The binding site on this DUF2384 domain-containing protein from Pseudomonadota poses a problem of mixed chemistry. Aliphatic and aromatic side chains lie beside acidic and basic ones, on a surface built partly from helices and partly from loops. A partner must fit the nonpolar patches while compensating any polar group that it takes out of water.

Target sequence: MVQILCSHEDIMNDGSAEAIPAFGRDFEAFLSFLGGAAAPTILSPRRFCLLLSMDLQALAAAAHVHRNTISRAPAAESVQRYLRDAVRILRIGTEIAGSVEKSLFWFKNSPLPVFDYKSAQTMVSEGRTDDLVRYLLSLDAGFAG

Starting design, an 84-residue minibinder: MSAEEIRAEYKRRGEAFVARLSRALAGGEIIDPPAVQAELDRLFVDFFERSKDKPGFLRELRAAMSINIDLRIRANQLFVKYPQ

Modelled complex:
Amino acid sequence: MVQILCSHEDIMNDGSAEAIPAFGRDFEAFLSFLGGAAAPTILSPRRFCLLLSMDLQALAAAAHVHRNTISRAPAAESVQRYLRDAVRILRIGTEIAGSVEKSLFWFKNSPLPVFDYKSAQTMVSEGRTDDLVRYLLSLDAGFAG
Amino acid sequence: MSAEEIRAEYKRRGEAFVARLSRALAGGEIIDPPAVQAELDRLFVDFFERSKDKPGFLRELRAAMSINIDLRIRANQLFVKYPQ
Repeated sequence: MVQILCSHEDIMNDGSAEAIPAFGRDFEAFLSFLGGAAAPTILSPRRFCLLLSMDLQALAAAAHVHRNTISRAPAAESVQRYLRDAVRILRIGTEIAGSVEKSLFWFKNSPLPVFDYKSAQTMVSEGRTDDLVRYLLSLDAGFAG
Repeated sequence: MSAEEIRAEYKRRGEAFVARLSRALAGGEIIDPPAVQAELDRLFVDFFERSKDKPGFLRELRAAMSINIDLRIRANQLFVKYPQ
């Protein structure tokens, strides 16, 4: 279960008490939250896990890396590639769902019938991000008709 | 039925389901959360299968995806409001 409206609750699953901001339609605020102040182009695996209610082992599995890669080298290309792919999907999902919070819920929990009812998160983990992007963008183009 | 009419029916059925869920939980009925998600899945799949070969399907699918997200969130919030 995604706790979208619990952004101000303290979560103790990894010892962090960090509050989650409300992003609404502001995807740039979401990106700023994921980036570090010292290196804003590097996405934070811990903050990603916080937003998606994942532990680091689950993220490691999704990104096909060892947990130690995430903890010791969060800026590693393999980790960052997965996060960037997920962010690309979440941006499109925000346009469809109307808010970052709804996009996060959708990414994790919503089956996609055209992809055998896989979630967007599963599609990214399977390396099918480009297939998913093409499909989602086709929904916008189809609005011409 | 047009894809738009099927999507409107989906919305009405989903909202009716969430309203029934709300009344049942408020009345103290014990309801299995996985069963709620399964019913929301069934409603969305019914929309998808009935509309997928009709003109305007992609537009209505995008709308239905937004509706499905809202329905699932509202259902989850009800279990928070009425803990079992």

Every effect on binding described here comes from calculation rather than experiment, as does every structure. Each design makes one mutation in the incumbent, the best design so far, and is compared with it.

## Design 1: position 69

The binder changes from I to R at position 69, in helix 3, where isoleucine packs against the target's A97, K102 and W106. Predicted affinity decreases. The variant has no reliable pose, but a positive charge is probably ill suited to a nonpolar contact beside a lysine.

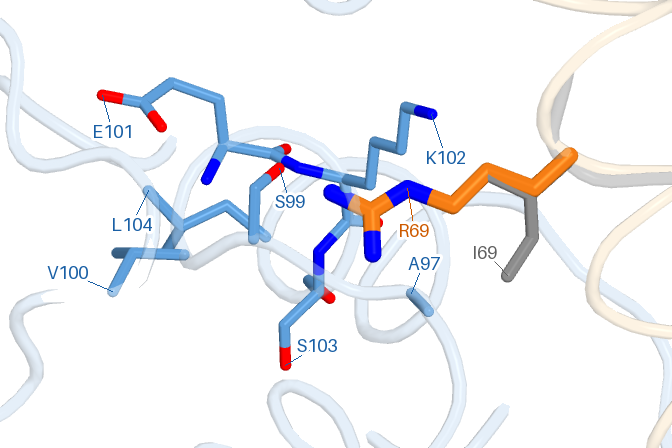
I to R at position 69, laid onto the earlier pose near target A97 and K102, with the old side chain gray, the new one orange and target residues blue. Only one of the repeated predictions is pictured each time, with dashes for its possible hydrogen bonds; the description keeps to bonds found in a majority of the models.

## Design 2: position 62

In helix 3, R to F at position 62 replaces an arginine with several target partners: a hydrogen bond to the E95 backbone, a salt bridge with D140, and packing against I96 and F143. The mutation is predicted to be harmful. Its binding geometry is uncertain, though phenylalanine could supply neither polar interaction, which may account for the loss.

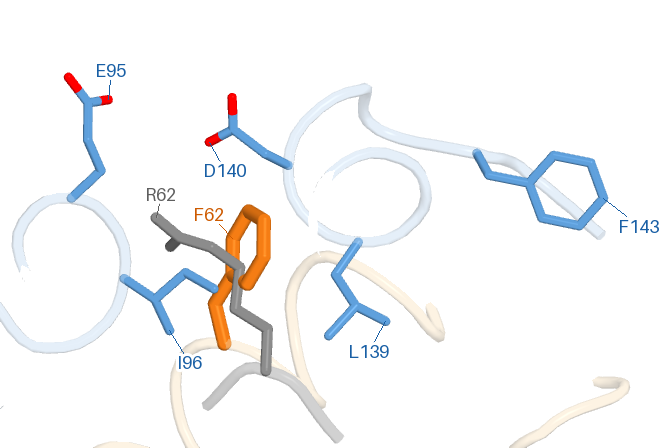
R to F at position 62, with target E95, I96, D140 and F143.

## Design 3: position 65

M to V at position 65 shortens a helix 3 side chain that reaches target W106 and L139. This is expected to reduce affinity. No dependable model of the complex emerges; valine may simply lack methionine's reach.

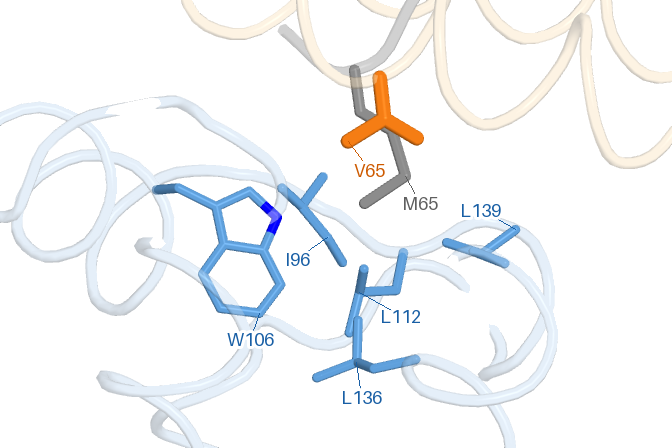
M to V at position 65, near target W106 and L139.

## Design 4: position 73

The mutation I to R at position 73 alters a helix 3 residue resting on target K102 and F105. Predicted affinity falls. The new contacts cannot be assigned with confidence, but repulsion between arginine and the target lysine is a plausible cause.

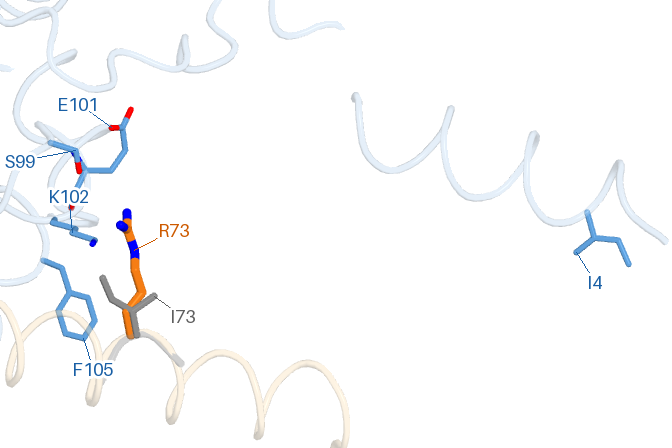
I to R at position 73, beside target K102 and F105.

## Design 5: position 77

Farther along helix 3, Q to W at position 77 replaces a glutamine that only grazes target L5. The change is predicted to be harmful. Without a trustworthy pose, the contacts offer no explanation for the cost of this large ring.

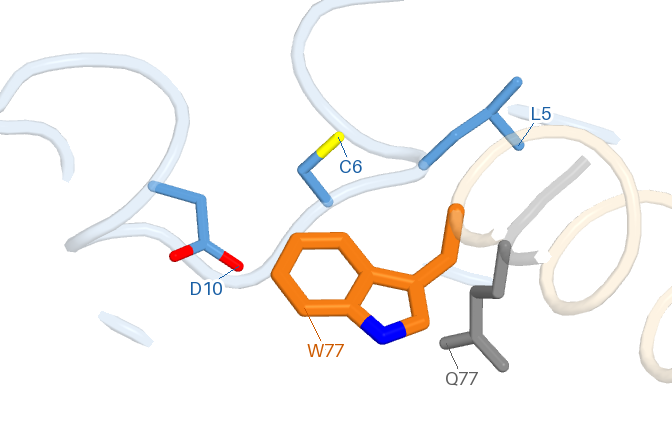
Q to W at position 77, with target L5, C6 and D10.

## Design 6: position 62

R to N at position 62 puts a small polar residue in place of the arginine that engages target E95, I96, D140 and F143. Affinity is expected to decline. The binder cannot be placed reliably, but asparagine, being short and neutral, probably cannot span those partners and offers no charge to the aspartate.

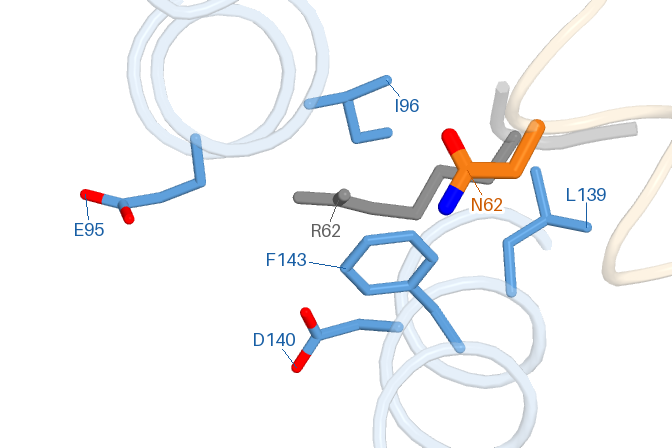
R to N at position 62, among target E95, I96 and D140.

## Design 7: position 66

With S to D at position 66, an acid replaces a helix 3 serine lightly touching target I96 and A97. Predicted affinity decreases, so the starting design is still the incumbent. The pose is unresolved; one possible penalty is stripping water from a carboxylate next to nonpolar residues.

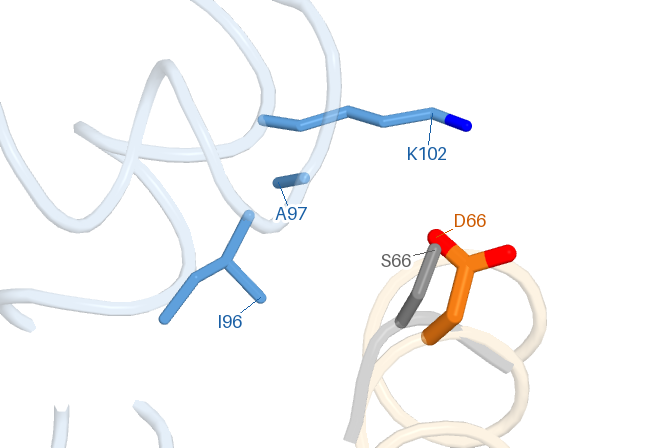
S to D at position 66, near target I96, A97 and K102.

## Design 8: position 61

L to V at position 61 trims a helix 3 side chain that lies against target Y135. The mutation is predicted to be helpful, and this design becomes the incumbent. Valine contacts target L139 instead, while binder D41 gains packing against target P111 and binder M65 against target I96. The smaller residue may let the surfaces settle together more closely.

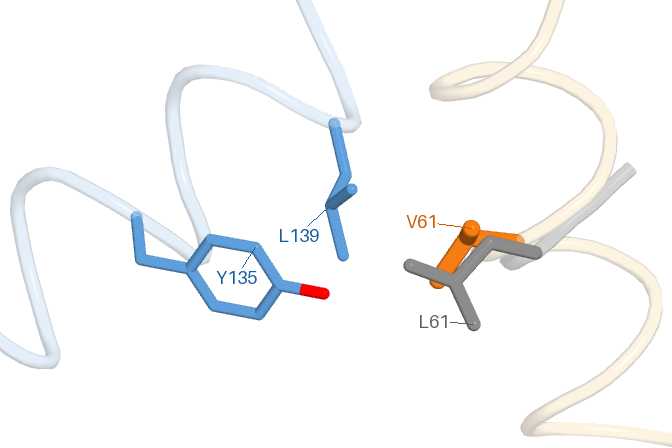
L to V at position 61, with target Y135 and L139.

## Design 9: position 59

R to K at position 59 exchanges basic residues where helix 3 meets target F143. It is predicted to be harmless, with no clear gain, and the incumbent keeps arginine. Lysine touches the same ring, suggesting that either long, positive side chain serves.

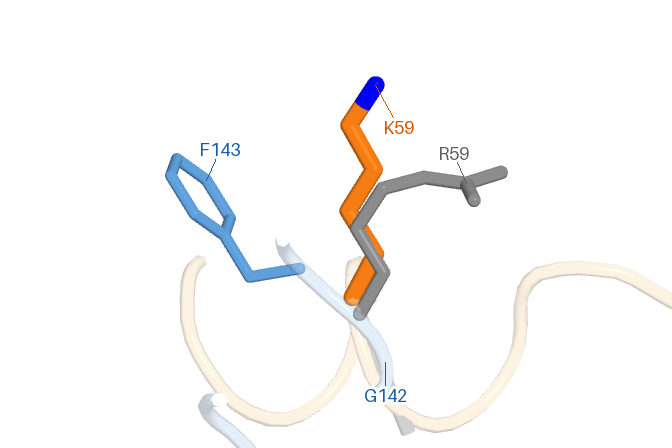
R to K at position 59, beside target G142 and F143.

## Design 10: position 48

In helix 2, F to R at position 48 removes a ring packed against P113 and V114 in a target loop. Predicted affinity increases, and the mutation is carried forward alongside V61.

Arginine only brushes target V114 and Y135. Elsewhere, binder V45 gains contact with target P113 and binder R72 with target P111, while binder D41, R59 and I69 lose their packing against target P111, F143 and K102, respectively. The benefit may lie in this rearrangement, but the contacts point to no clear cause.

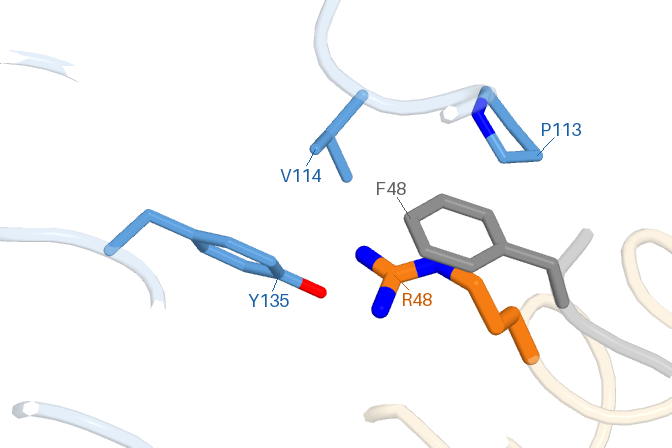
F to R at position 48, with target P113, V114 and Y135.

## Design 11: position 70

D to W at position 70 replaces the helix 3 aspartate that forms a salt bridge with target K102. This is expected to reduce affinity greatly. No credible pose results, but tryptophan cannot make that ion pair, and its bulk may add to the penalty.

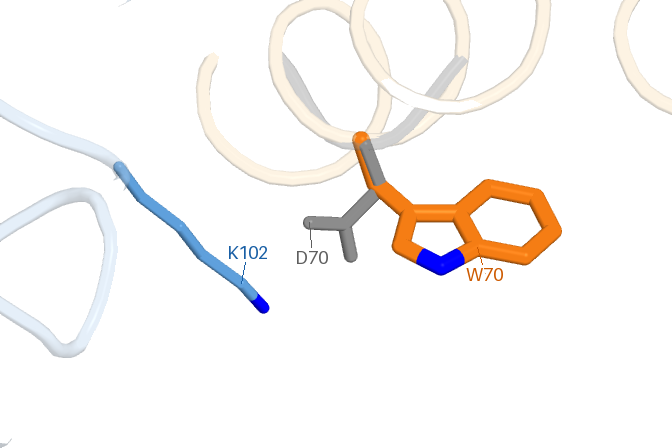
D to W at position 70, laid onto the earlier pose beside target K102.

## Design 12: position 58

L to M at position 58 changes a helix 3 residue in contact with target L139. Predicted affinity is essentially unchanged, and leucine stays. Methionine meets the same partner, so the contact appears to tolerate either nonpolar shape.

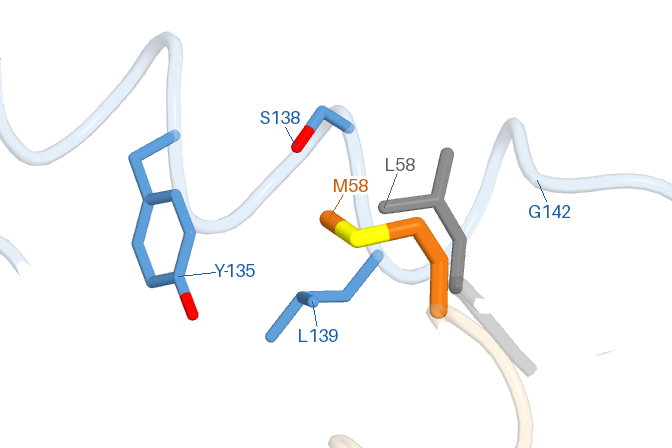
L to M at position 58, near target Y135, S138 and L139.

## Design 13: position 72

R to P at position 72 replaces a helix 3 arginine lying against target F105 and P111. Predicted affinity drops sharply. Proline makes only glancing contact with target I4 and F105, the binder shifts, and its R62 loses the hydrogen bond to the target's E95 backbone. Lacking an amide hydrogen, proline probably disturbs the helix as well as giving up packing.

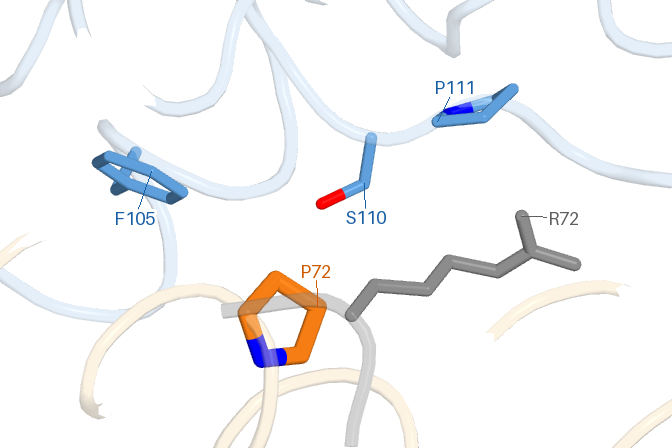
R to P at position 72, with target F105, S110 and P111.

## Design 14: position 65

M to V at position 65 returns, now in an incumbent carrying V61 and R48, whose methionine packs against target L139. The mutation is predicted to be very harmful. Valine touches target I96 instead, and binder I69 loses contact with target A97. As in design 3, a short, branched residue seems unable to fill methionine's place.

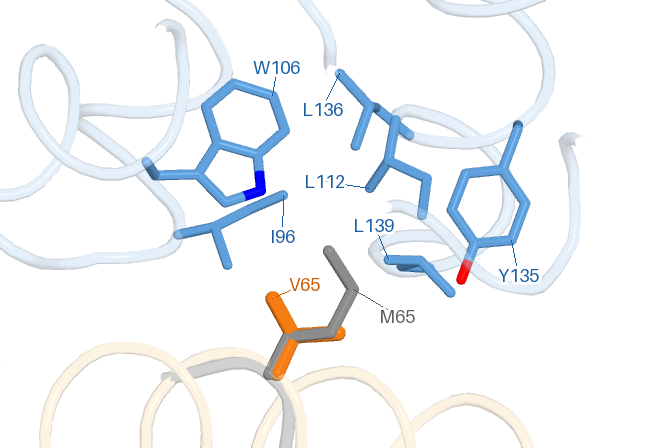
M to V at position 65, among target I96, W106 and L139.

## Design 15: position 73

I to R at position 73 is also repeated in this incumbent, where isoleucine still contacts target K102 and F105. A large loss of affinity is expected. Arginine keeps the aromatic contact but brings its charge close to the lysine, supporting repulsion as the explanation. Binder V45 also parts from target Y117, and binder R62 from target L139.

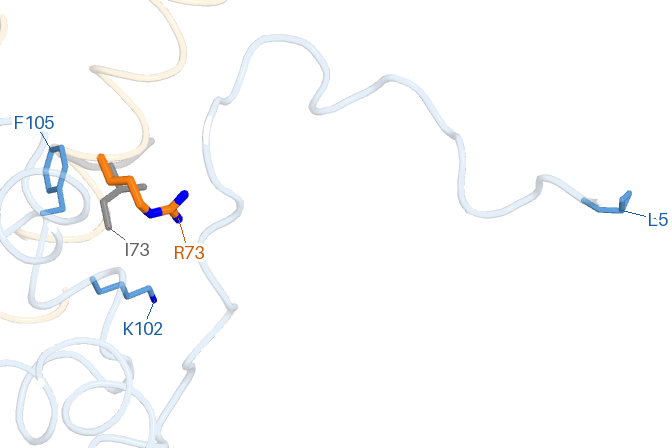
I to R at position 73, with target L5, K102 and F105.

## Design 16: position 62

R to E at position 62 reverses the charge of a residue that bonds to the target's E95 backbone and D140 and now lies against I96 and L139. Predicted affinity decreases steeply. The geometry is uncertain, but glutamate would likely repel the target aspartate. Like phenylalanine and asparagine, it lacks arginine's combination of length and positive charge.

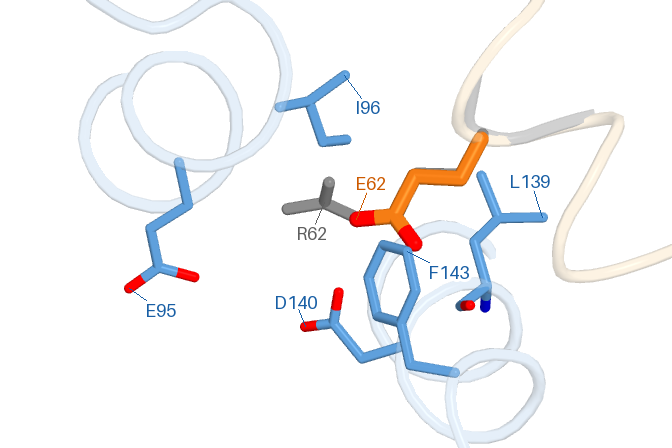
R to E at position 62, laid onto the earlier pose near target E95 and D140.

## Design 17: position 69

I to M at position 69 substitutes an unbranched chain for the isoleucine nestled against target A97 and W106. This is expected to reduce affinity substantially. Methionine retains both partners and adds target I96, so the contacts do not explain the loss. Taken with the arginine variant, it suggests a preference for isoleucine's compact shape over longer, flexible chains.

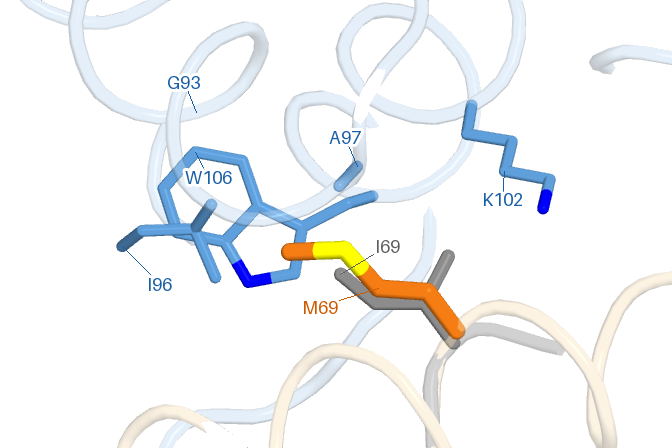
I to M at position 69, with target I96, A97 and W106.

## Design 18: position 61

V to F at position 61 enlarges the residue touching target L139. The mutation is predicted to be strongly harmful. Although no pose can be trusted, crowding would fit the series here, in which valine ranks above leucine and the bulkier phenylalanine falls far below valine.

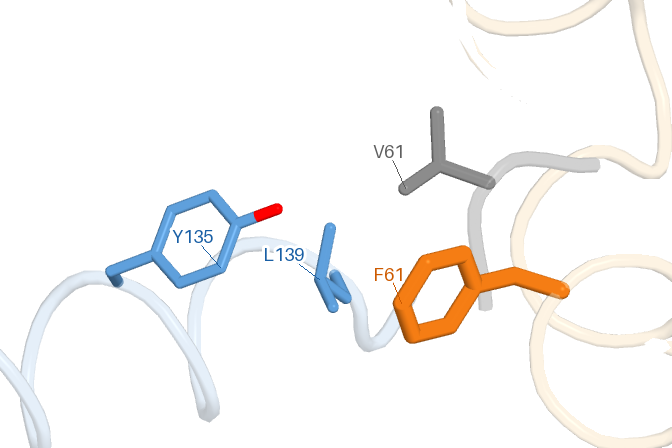
V to F at position 61, beside target Y135 and L139.

## Design 19: position 72

R to M at position 72 removes the charge from a side chain resting on target F105 and P111. Predicted affinity increases greatly, and this design becomes the incumbent.

Methionine keeps both contacts and adds target S110. Binder Q37 now packs against target P111, and hydrogen bonds form from binder R48 to target Y135 and from binder S66 to the backbone of target I96. Methionine probably supplies the packing of arginine's hydrocarbon stem without the cost of partly burying a charge, and unlike proline it suits a helix.

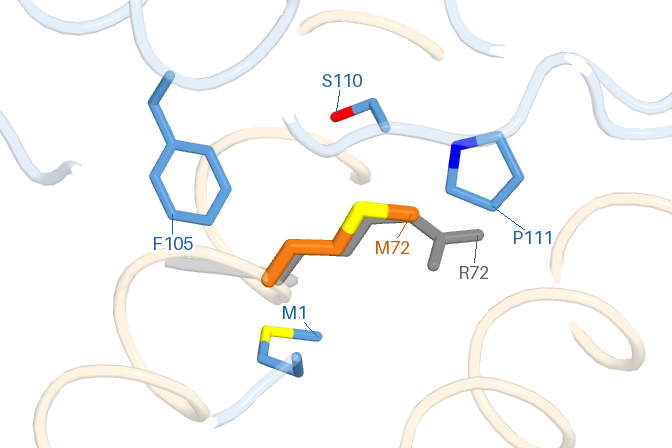
R to M at position 72, with target M1, F105, S110 and P111.

## What the target asks of a binder

The best design overall is design 19, which combines L to V at position 61, F to R at position 48 and R to M at position 72. Its predicted affinity is far above that of the start, and its interface is modelled with confidence.

Final sequence: MSAEEIRAEYKRRGEAFVARLSRALAGGEIIDPPAVQAELDRLFVDFRERSKDKPGFLREVRAAMSINIDLMIRANQLFVKYPQ

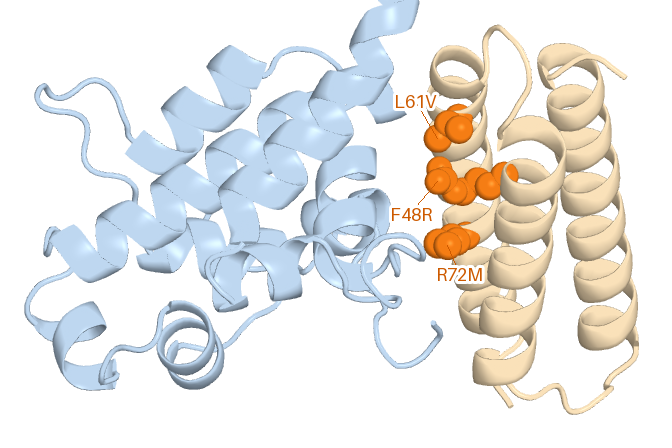
The whole final complex, with the target pale blue, the binder pale orange and side chains that differ from the start as orange spheres.

The predictions favor an interface carried mainly by binder helix 3, with nonpolar side chains matched in size and shape. They prefer a small valine at 61 against target L139, isoleucine at 69 against target A97 and W106, and methionine at 72 and isoleucine at 73 around target F105. Methionine is favored over valine at 65, although it is not among the final model's main contacts. Position 58 accepts leucine or methionine, and 59 arginine or lysine.

The favored polar residues complement the target: arginine at 62 for its D140 and E95 backbone, aspartate at 70 for its K102, and serine at 66 for its I96 backbone. On helix 2, binder F44 and V45 cover target P113, and arginine is preferred to phenylalanine at 48, near target Y135.

The predictions argue against giving up either salt bridge, placing arginine at 69 or 73, or putting aspartate at 66. They also disfavor large rings at 61 and 77, methionine at 69, and proline at 72.